Mutating a nanobody against a Maribacter DUF4251 protein

The starting design is a 120-residue nanobody that lays its CDR3 along a strand of its target, a DUF4251 domain-containing protein from Maribacter sp. Every structure and binding effect described here is a computational prediction, not a measurement.

Target sequence: MLFKKTLLVYLLMGFVTIGNAQSKAERKKEKAEKALAAYNEFKSLVDSGSYIFKADWVTTAKGRSINIQSGNYHLKVEDGKAEGSLPYFGVSQSAGYGQAAGIAFNADTRDYKVKYNDKKRRATINMNIDAKDEKLQIIMNASAGGSSISVSSSRRNSIRYNGMITKL

Starting nanobody: QVQLQESGGGLVQAGGSLRLSCAASGSDARLKRSGWYRQAPGKQRELLASINGDGDTNYADSVKDRFTISRDNAKNTVYLQINSLKPEDTAVYYCNSLIRTGSYESELYWGQGTQVTVSS

Predicted complex (target, then binder):
């Protein structure tokens, strides 16, 4: 009688373990499906050619990171044009966070290119911009969860920003 | 490589119509998003209409009742039907397209433009 009850307990414990494993696998599958759906929506946003990168942080060429969320800094891409307002921090200093004239432009893009990495669920976006007094190369490494841009300039040291891409 | 070529412009009487075409050539490219623009002398280029890969369209308010954008994916061609033309519509008309150029790559291309002249 005791052995029969013990076997029944082991069978019930095994049954619960199997049920929990199936529930875990189901939750993992749903999470993966949501991540893929978010990535597909992100690709659709990028493919639309109409989005805004909102800059939260800047990293200078010397490696200093500065929070810039309050400044409404951005790179807007719309229909083959790019409009940007980004702070620049370089060798010399000025009052506040802007030591030199910021990076500002509103111009057509050249050599605009998107490359997707479906495995990592990221995109690399390249564009060249002829601003008034400088030539810019912008490389964006973007995802649904976070994005960075690197700005190379013909007149000043390269600089990097971190932020998010959203719908216009 | 991939090229965009506009056609269908020309001289037209006020009240007339034209169909502009923008054909992609040079590969098995798939169009993702396309737009039609115009630029009159001394003015900035303006977006008139766009169409995305799903066929969703968007129009500038100034033209939404007169212009129609469409796409023929089999021909890799985007059209702009421009009706009830006015002298103020006189401009160079441009297309652009974000075009898939590889398994994971897309590039933005611009056409060279086609002249539309509307006489009164």
């Amino acid at each position: 009688m005791l052995f029969k009850k013990t076997l029944l307990v082991y069978l019930l414990m095994g049954f619960v373990t199997i049920g929990n494993a199936q529930s875990k696998a189901e939750r993992k599958k749903e999470k993966a499906e949501k991540a893929l759906a978010a990535y597909n929506e992100f690709k659709s946003l990028v493919d639309s050619g109409s989005y805004i990168f909102k800059a939260d942080w800047v990293t200078t060429a010397k490696g200093r990171s500065i929070n810039i969320q309050s400044g409404n800094y951005h790179l807007k891409v719309e229909d083959g044009k790019a409009e940007g307002s980004l702070p620049y921090f370089g060798v010399s200093q000025s009052a506040g966070y802007g030591q030199a004239a910021g990076i500002a432009f509103n111009a057509d893009t050249r050599d605009y290119k998107v490359k997707y990495n479906d495995k990592k669920r990221r995109a690399t976006i390249n564009m060249n911009i002829d601003a008034k007094d400088e030539k810019l190369q912008i490389i964006m490494n973007a995802s649904a969860g976070g994005s960075s841009i690197s700005v190379s300039s013909s007149r000043r040291n390269s600089i990097r920003y971190n932020g998010m891409i959203t719908k216009l | 490589q991939v090229q965009l070529q506009e056609s269908g412009g020309g001289l037209v009487q006020a009240g007339g119509s034209l169909r502009l075409s923008c054909a992609a050539s040079g590969s098995d490219a798939r169009l993702k998003r396309s737009g039609w623009y115009r630029q009159a002398p001394g003015k900035q280029r303006e977006l008139l209409a766009s169409i995305n890969g799903d066929g969703d369209t968007n129009y500038a308010d100034s033209v939404k009742d007169r212009f129609t954008i469409s796409r023929d994916n089999a021909k890799n061609t985007v059209y702009l039907q421009i009706n009830s033309l006015k002298p103020e519509d006189t401009a160079v008309y441009y297309c652009n397209s974000l075009i898939r150029t590889g398994s994971y790559e897309s590039e933005l291309y611009w056409g060279q433009g086609t002249q539309v002249t509307v006489s009164s």

Residues are numbered sequentially along each chain, without an antibody numbering scheme. In CDR3, binder Tyr104, Ser106 and Leu108 form backbone hydrogen bonds with target Tyr116, Val114 and Tyr112, respectively, much as neighbouring strands pair in a sheet. In CDR1, Lys32 and Arg33 reach target Asp47, Ser48 and Asp79. From the framework, Tyr37 rests against target Asp79 and Arg45 forms a salt bridge with target Asp108.

All mutations are in the binder. Each candidate is made from and compared with the parent sequence, meaning the best design so far.

Candidate 1 combines Arg33His and Glu105Asn. Arg33 forms a salt bridge with target Asp79 and hydrogen-bonds to the backbone of target Ser48, while Glu105 lies against target Lys115. The pair ranks far lower, and no reliable complex is predicted. Histidine is shorter than arginine and mostly uncharged, so it probably cannot keep the salt bridge, though either mutation could be responsible.

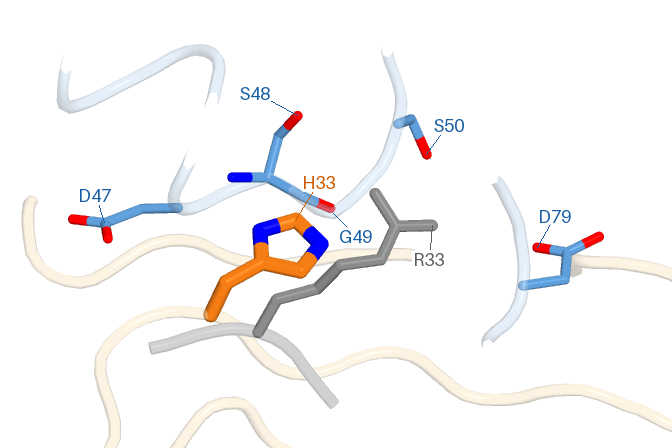
Arg33His near target Asp47, Ser48 and Asp79, with the old side chain gray, the new one orange and target residues blue. These views use one predicted model apiece and draw its polar contacts as dashes; the description keeps to bonds found in a majority of the models.

Candidate 2 carries Tyr104Thr. The tyrosine pairs its backbone with target Tyr116 and touches target Asp118. The mutation is predicted to be neutral, and the parent stays. Threonine loses the Asp118 contact but keeps the hydrogen bond, suggesting that the backbone matters more here than the ring.

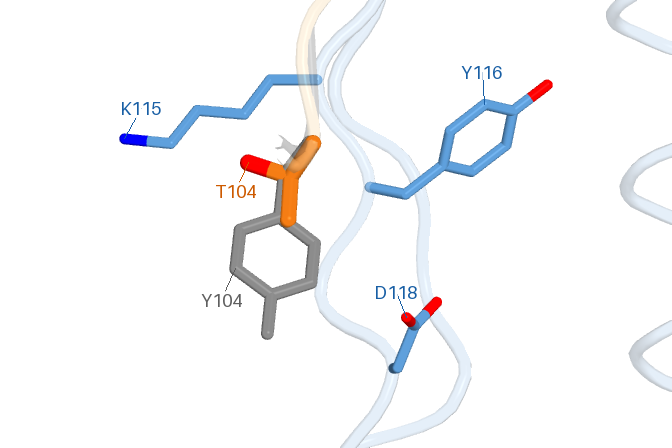
Tyr104Thr beside target Lys115, Tyr116 and Asp118.

Candidate 3 makes Ser106Asp, at the CDR3 residue whose backbone bonds to target Val114. Computed binding drops sharply, and the nanobody has no dependable placement. A carboxylate may be costly to bury beside a valine, and it could also be repelled by nearby target Asp47.

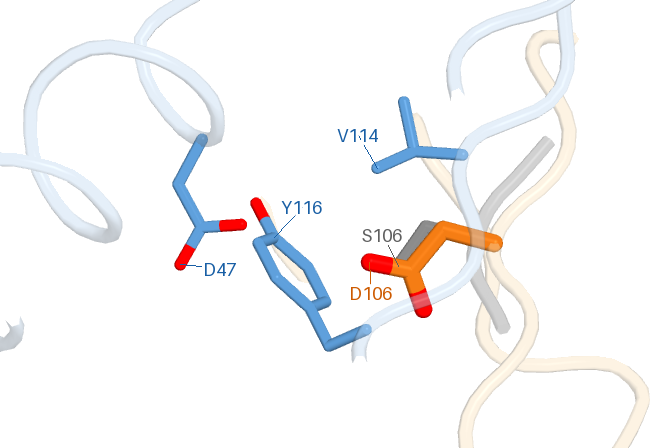
Ser106Asp with target Asp47, Val114 and Tyr116.

Candidate 4 introduces Lys32Tyr in CDR1, where the lysine lies against target Asp47 and forms a salt bridge with it. This is predicted to be severely damaging, leaving the pose uncertain. The charge is gone, but the bulk of a rigid ring in this space could equally be the cause.

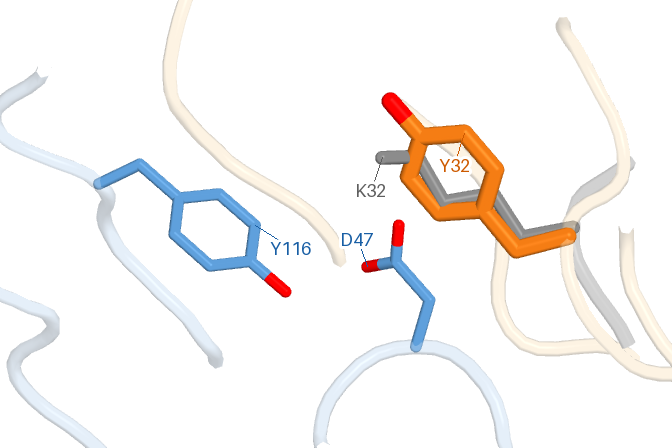
Lys32Tyr near target Asp47 and Tyr116.

Candidate 5 pairs Lys32Leu with Tyr104Trp, replacing the lysine bridged to target Asp47 and the tyrosine touching target Tyr116 and Asp118. It ranks about level with the parent, which is retained. Leu32 still packs against Asp47, Trp104 keeps the backbone bond, and binder Arg100 takes up a salt bridge with Asp47. Position 32 apparently needs no charge when another residue supplies it, so tyrosine's shape is the likelier problem in candidate 4.

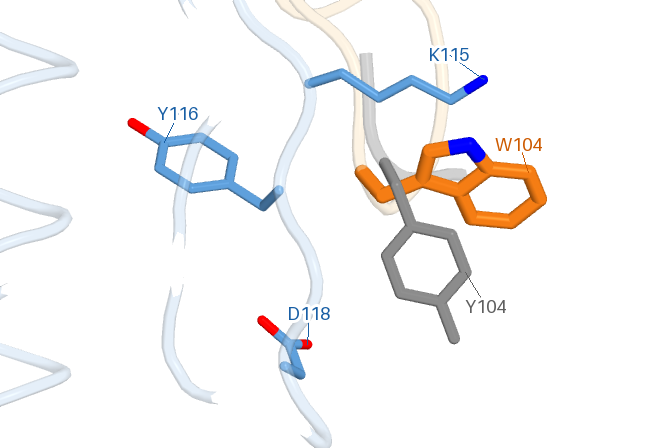
Tyr104Trp beside target Lys115, Tyr116 and Asp118.

Candidate 6 carries Leu108Phe. This CDR3 leucine packs against target Tyr112 and also bonds to its backbone. The candidate underperforms badly in silico and yields no trustworthy pose. Both side chains are hydrophobic, so the likely difficulty is fitting a broad, flat ring into the space leucine occupies.

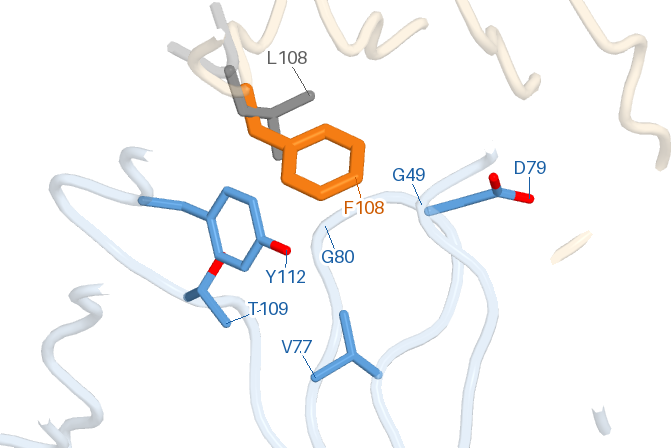
Leu108Phe among target Asp79, Gly80, Thr109 and Tyr112.

Candidate 7 joins Ser106Asn and Leu108Ile, at the residues paired with target Val114 and Tyr112. Together they are predicted to be strongly deleterious, and the complex cannot be modelled with confidence. Asparagine resembles the aspartate of candidate 3 in shape and polarity, while isoleucine branches closer to the backbone than leucine. Either could disturb the strand pairing.

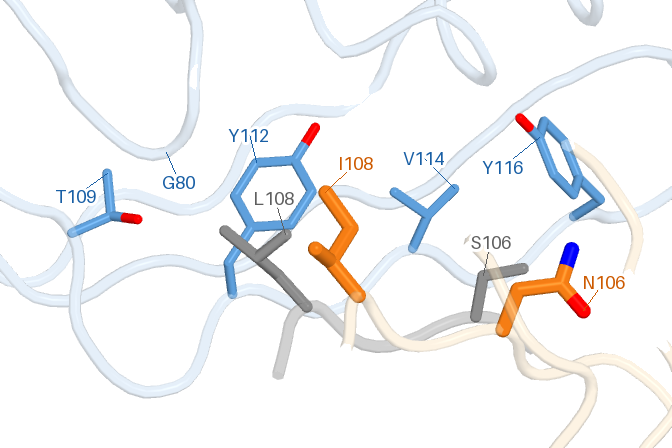
Ser106Asn and Leu108Ile with target Gly80, Tyr112, Val114 and Tyr116.

Candidate 8 makes Leu108Met, again changing the side chain that rests on target Tyr112. It ranks lower. Methionine preserves the packing and backbone bond and even reaches target Gly80, so lost contacts do not explain the result. Leucine's compact, less flexible shape may simply fit better.

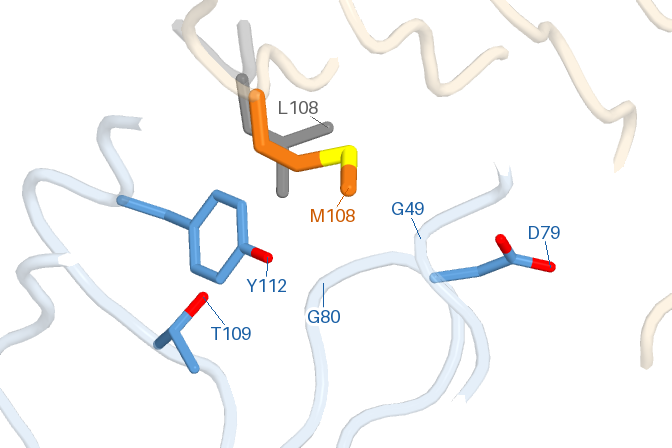
Leu108Met among target Asp79, Gly80, Thr109 and Tyr112.

Candidate 9 carries Arg33Asn, replacing the arginine that links target Ser48 and Asp79. Computed binding goes down. Asn33 touches target Asp47 and Ser48 but makes neither the hydrogen bond nor the salt bridge, which suggests that contact alone cannot substitute for arginine's reach and charge.

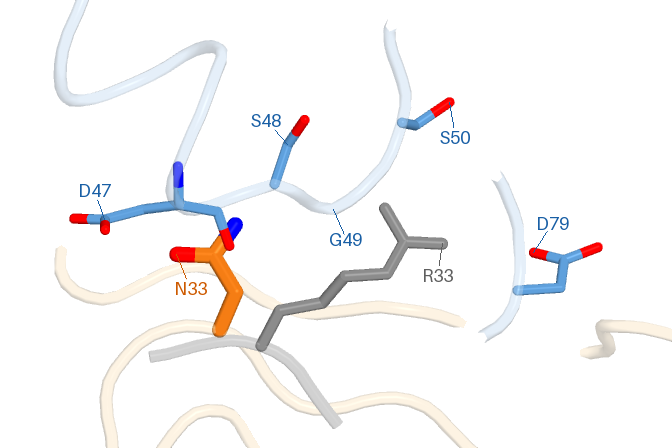
Arg33Asn near target Asp47, Ser48 and Asp79.

Candidate 10 puts Arg33Ser at that same link to target Ser48 and Asp79. It ranks much lower, with no convincing pose. Serine is uncharged and presumably too short to span the gap. With no second mutation to share the blame, this supports an important role for Arg33.

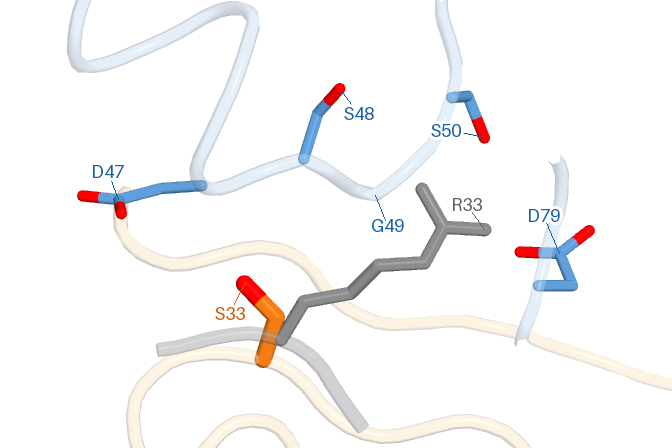
Arg33Ser, laid onto the earlier design's pose, near target Asp47, Ser48 and Asp79.

Candidate 11 combines Lys32Leu and Glu107Arg. Both old residues form salt bridges, Lys32 with target Asp47 and Glu107 with target Lys113. The combination is predicted to be advantageous and becomes the parent sequence. Leu32 packs against Asp47, and Arg107 against Lys113 despite their like charges. Elsewhere in the binder, Arg100 again bridges to Asp47, Asn96 hydrogen-bonds to the backbone of target Asp79, and Leu108 reaches target Gly80. A small resettling of the interface may outweigh the repulsion, but neither mutation is tested alone.

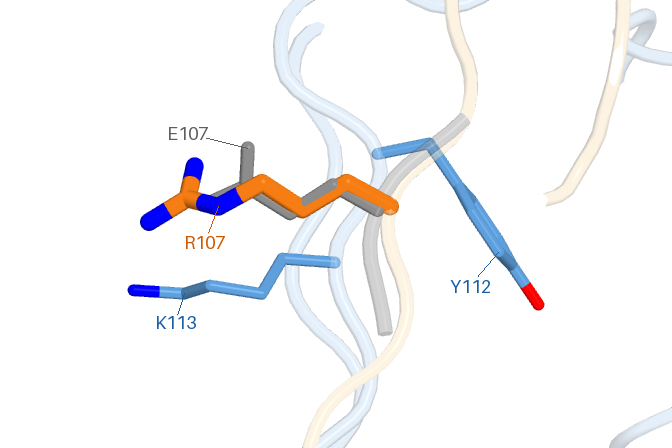
Glu107Arg beside target Tyr112 and Lys113.

Candidate 12 introduces Ser106Val, opposite its backbone partner, target Val114. It outperforms the parent in silico and is carried forward. The backbone bond persists and binder Leu98 loses contact with target Asp47, so the contacts offer no clear explanation. Valine is nonpolar and favors strand conformations, whereas aspartate and asparagine are polar and poor strand formers, which would fit all the results at this position.

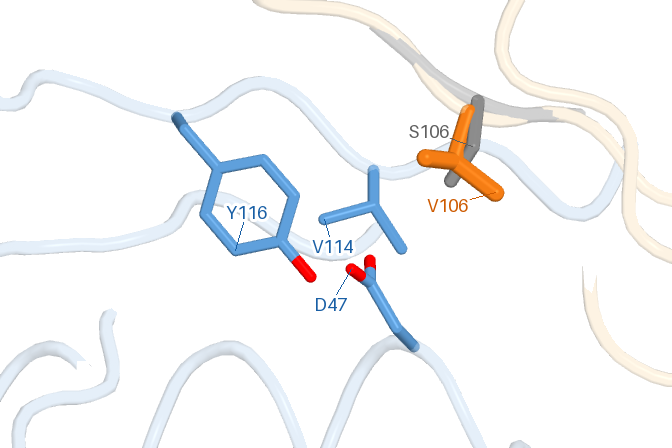
Ser106Val with target Asp47, Val114 and Tyr116.

Candidate 13 makes Asn96Tyr at the base of CDR3, where the asparagine now only grazes target Asp79 and Gly80. Computed binding goes up, and this becomes the new parent. Tyr96 both packs against Asp79 and hydrogen-bonds to it. Binder Tyr37 gains contact with target Lys81, and binder Trp110 with target Gly80 and Asp108. The larger side chain probably fills a gap while offering a hydroxyl suited to the acidic loop.

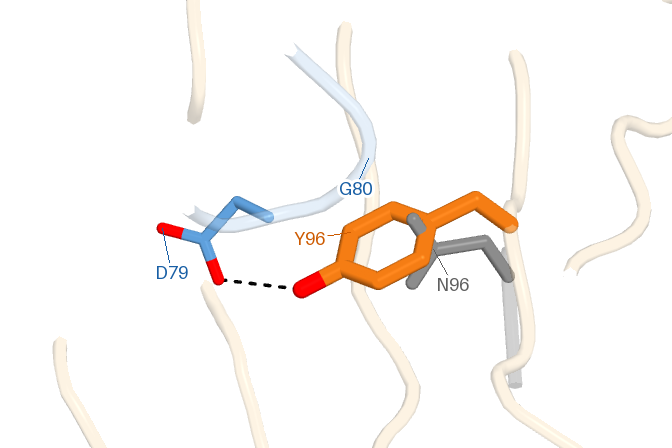
Asn96Tyr next to target Asp79 and Gly80.

Candidate 14 pairs Arg100Leu with Arg107Lys. Arg100 holds the salt bridge to target Asp47, and Arg107 lies against target Lys113. The pair is predicted to be deleterious. Lys107 still touches Lys113, but Leu100 makes no lasting contact with the target. Binder Tyr104 also loses its packing on target Tyr116, and binder Trp110 its contacts with target Asp108 and Thr109. Leaving Asp47 without a charged partner is a plausible cause, although the mutations cannot be separated.

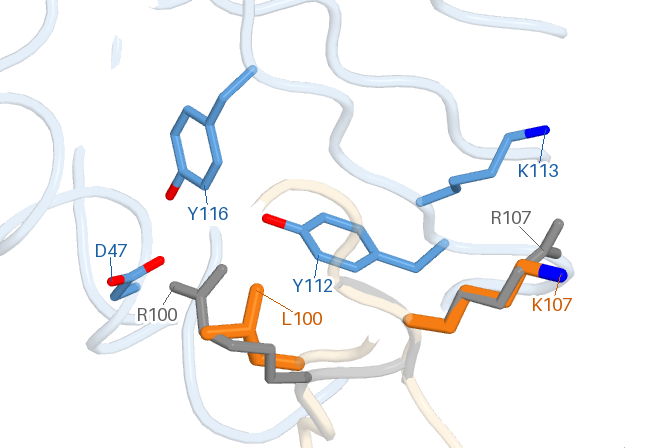
Arg100Leu and Arg107Lys with target Asp47, Tyr112, Lys113 and Tyr116.

Candidate 15 combines Leu98Met and Arg107Gln, whose old side chains rest on target Tyr112 and Lys113, respectively. It underperforms in silico. Met98 leaves Tyr112 for target Asp47 and Gly49, Gln107 stays against Lys113, and binder Arg33 regains packing on target Ser48. Removing the like-charge pairing is not enough to help here, perhaps because the hydrophobic contact with Tyr112 is lost as well.

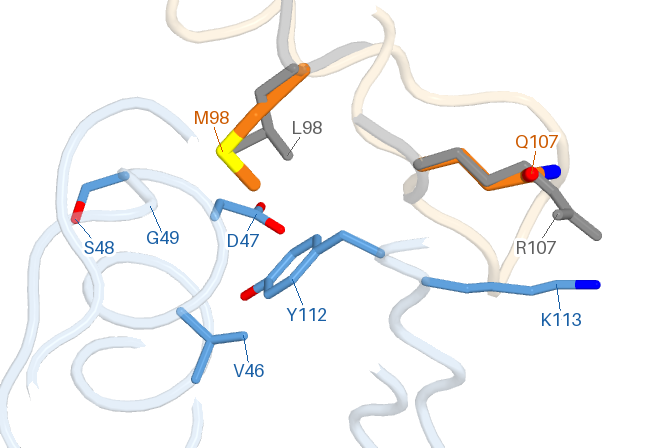
Leu98Met and Arg107Gln with target Asp47, Gly49, Tyr112 and Lys113.

The best design overall is candidate 13, which carries Lys32Leu, Asn96Tyr, Ser106Val and Glu107Arg. It ranks far higher than the start, and its interface is predicted with confidence.

Final nanobody: QVQLQESGGGLVQAGGSLRLSCAASGSDARLLRSGWYRQAPGKQRELLASINGDGDTNYADSVKDRFTISRDNAKNTVYLQINSLKPEDTAVYYCYSLIRTGSYEVRLYWGQGTQVTVSS

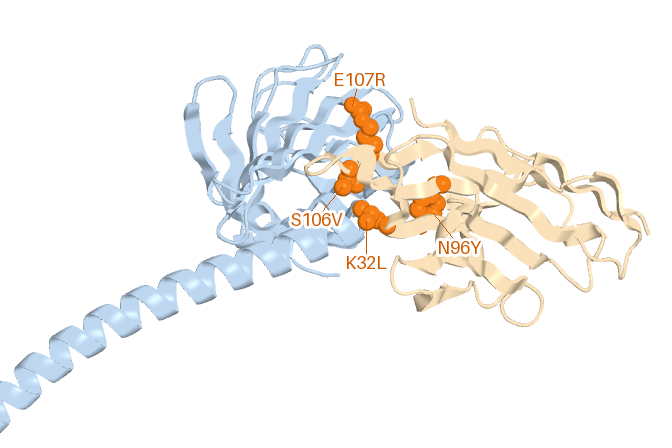
The final complex, with the target pale blue, the binder pale orange and side chains that differ from the start as orange spheres.

Against this target, the predictions favor a CDR3 that pairs backbone to backbone with target Tyr112, Val114 and Tyr116. Binder position 106 does best with a small, nonpolar strand former such as valine, which packs on Val114 in the final model. Leucine is preferred at 108, and apparently at 98, both against target Tyr112. Position 104 tolerates varied side chains, and position 107 need not complement the charge of target Lys113.

The target's acidic residues appear to want long cationic or hydrogen-bonding partners: binder Arg33 and Tyr96 for Asp79, and Arg100 for Asp47, with Leu32 packed alongside. The predictions argue against shortening Arg33, placing a bulky ring at 32 or 108, putting aspartate and probably asparagine at 106, or leaving target Asp47 without a positive partner.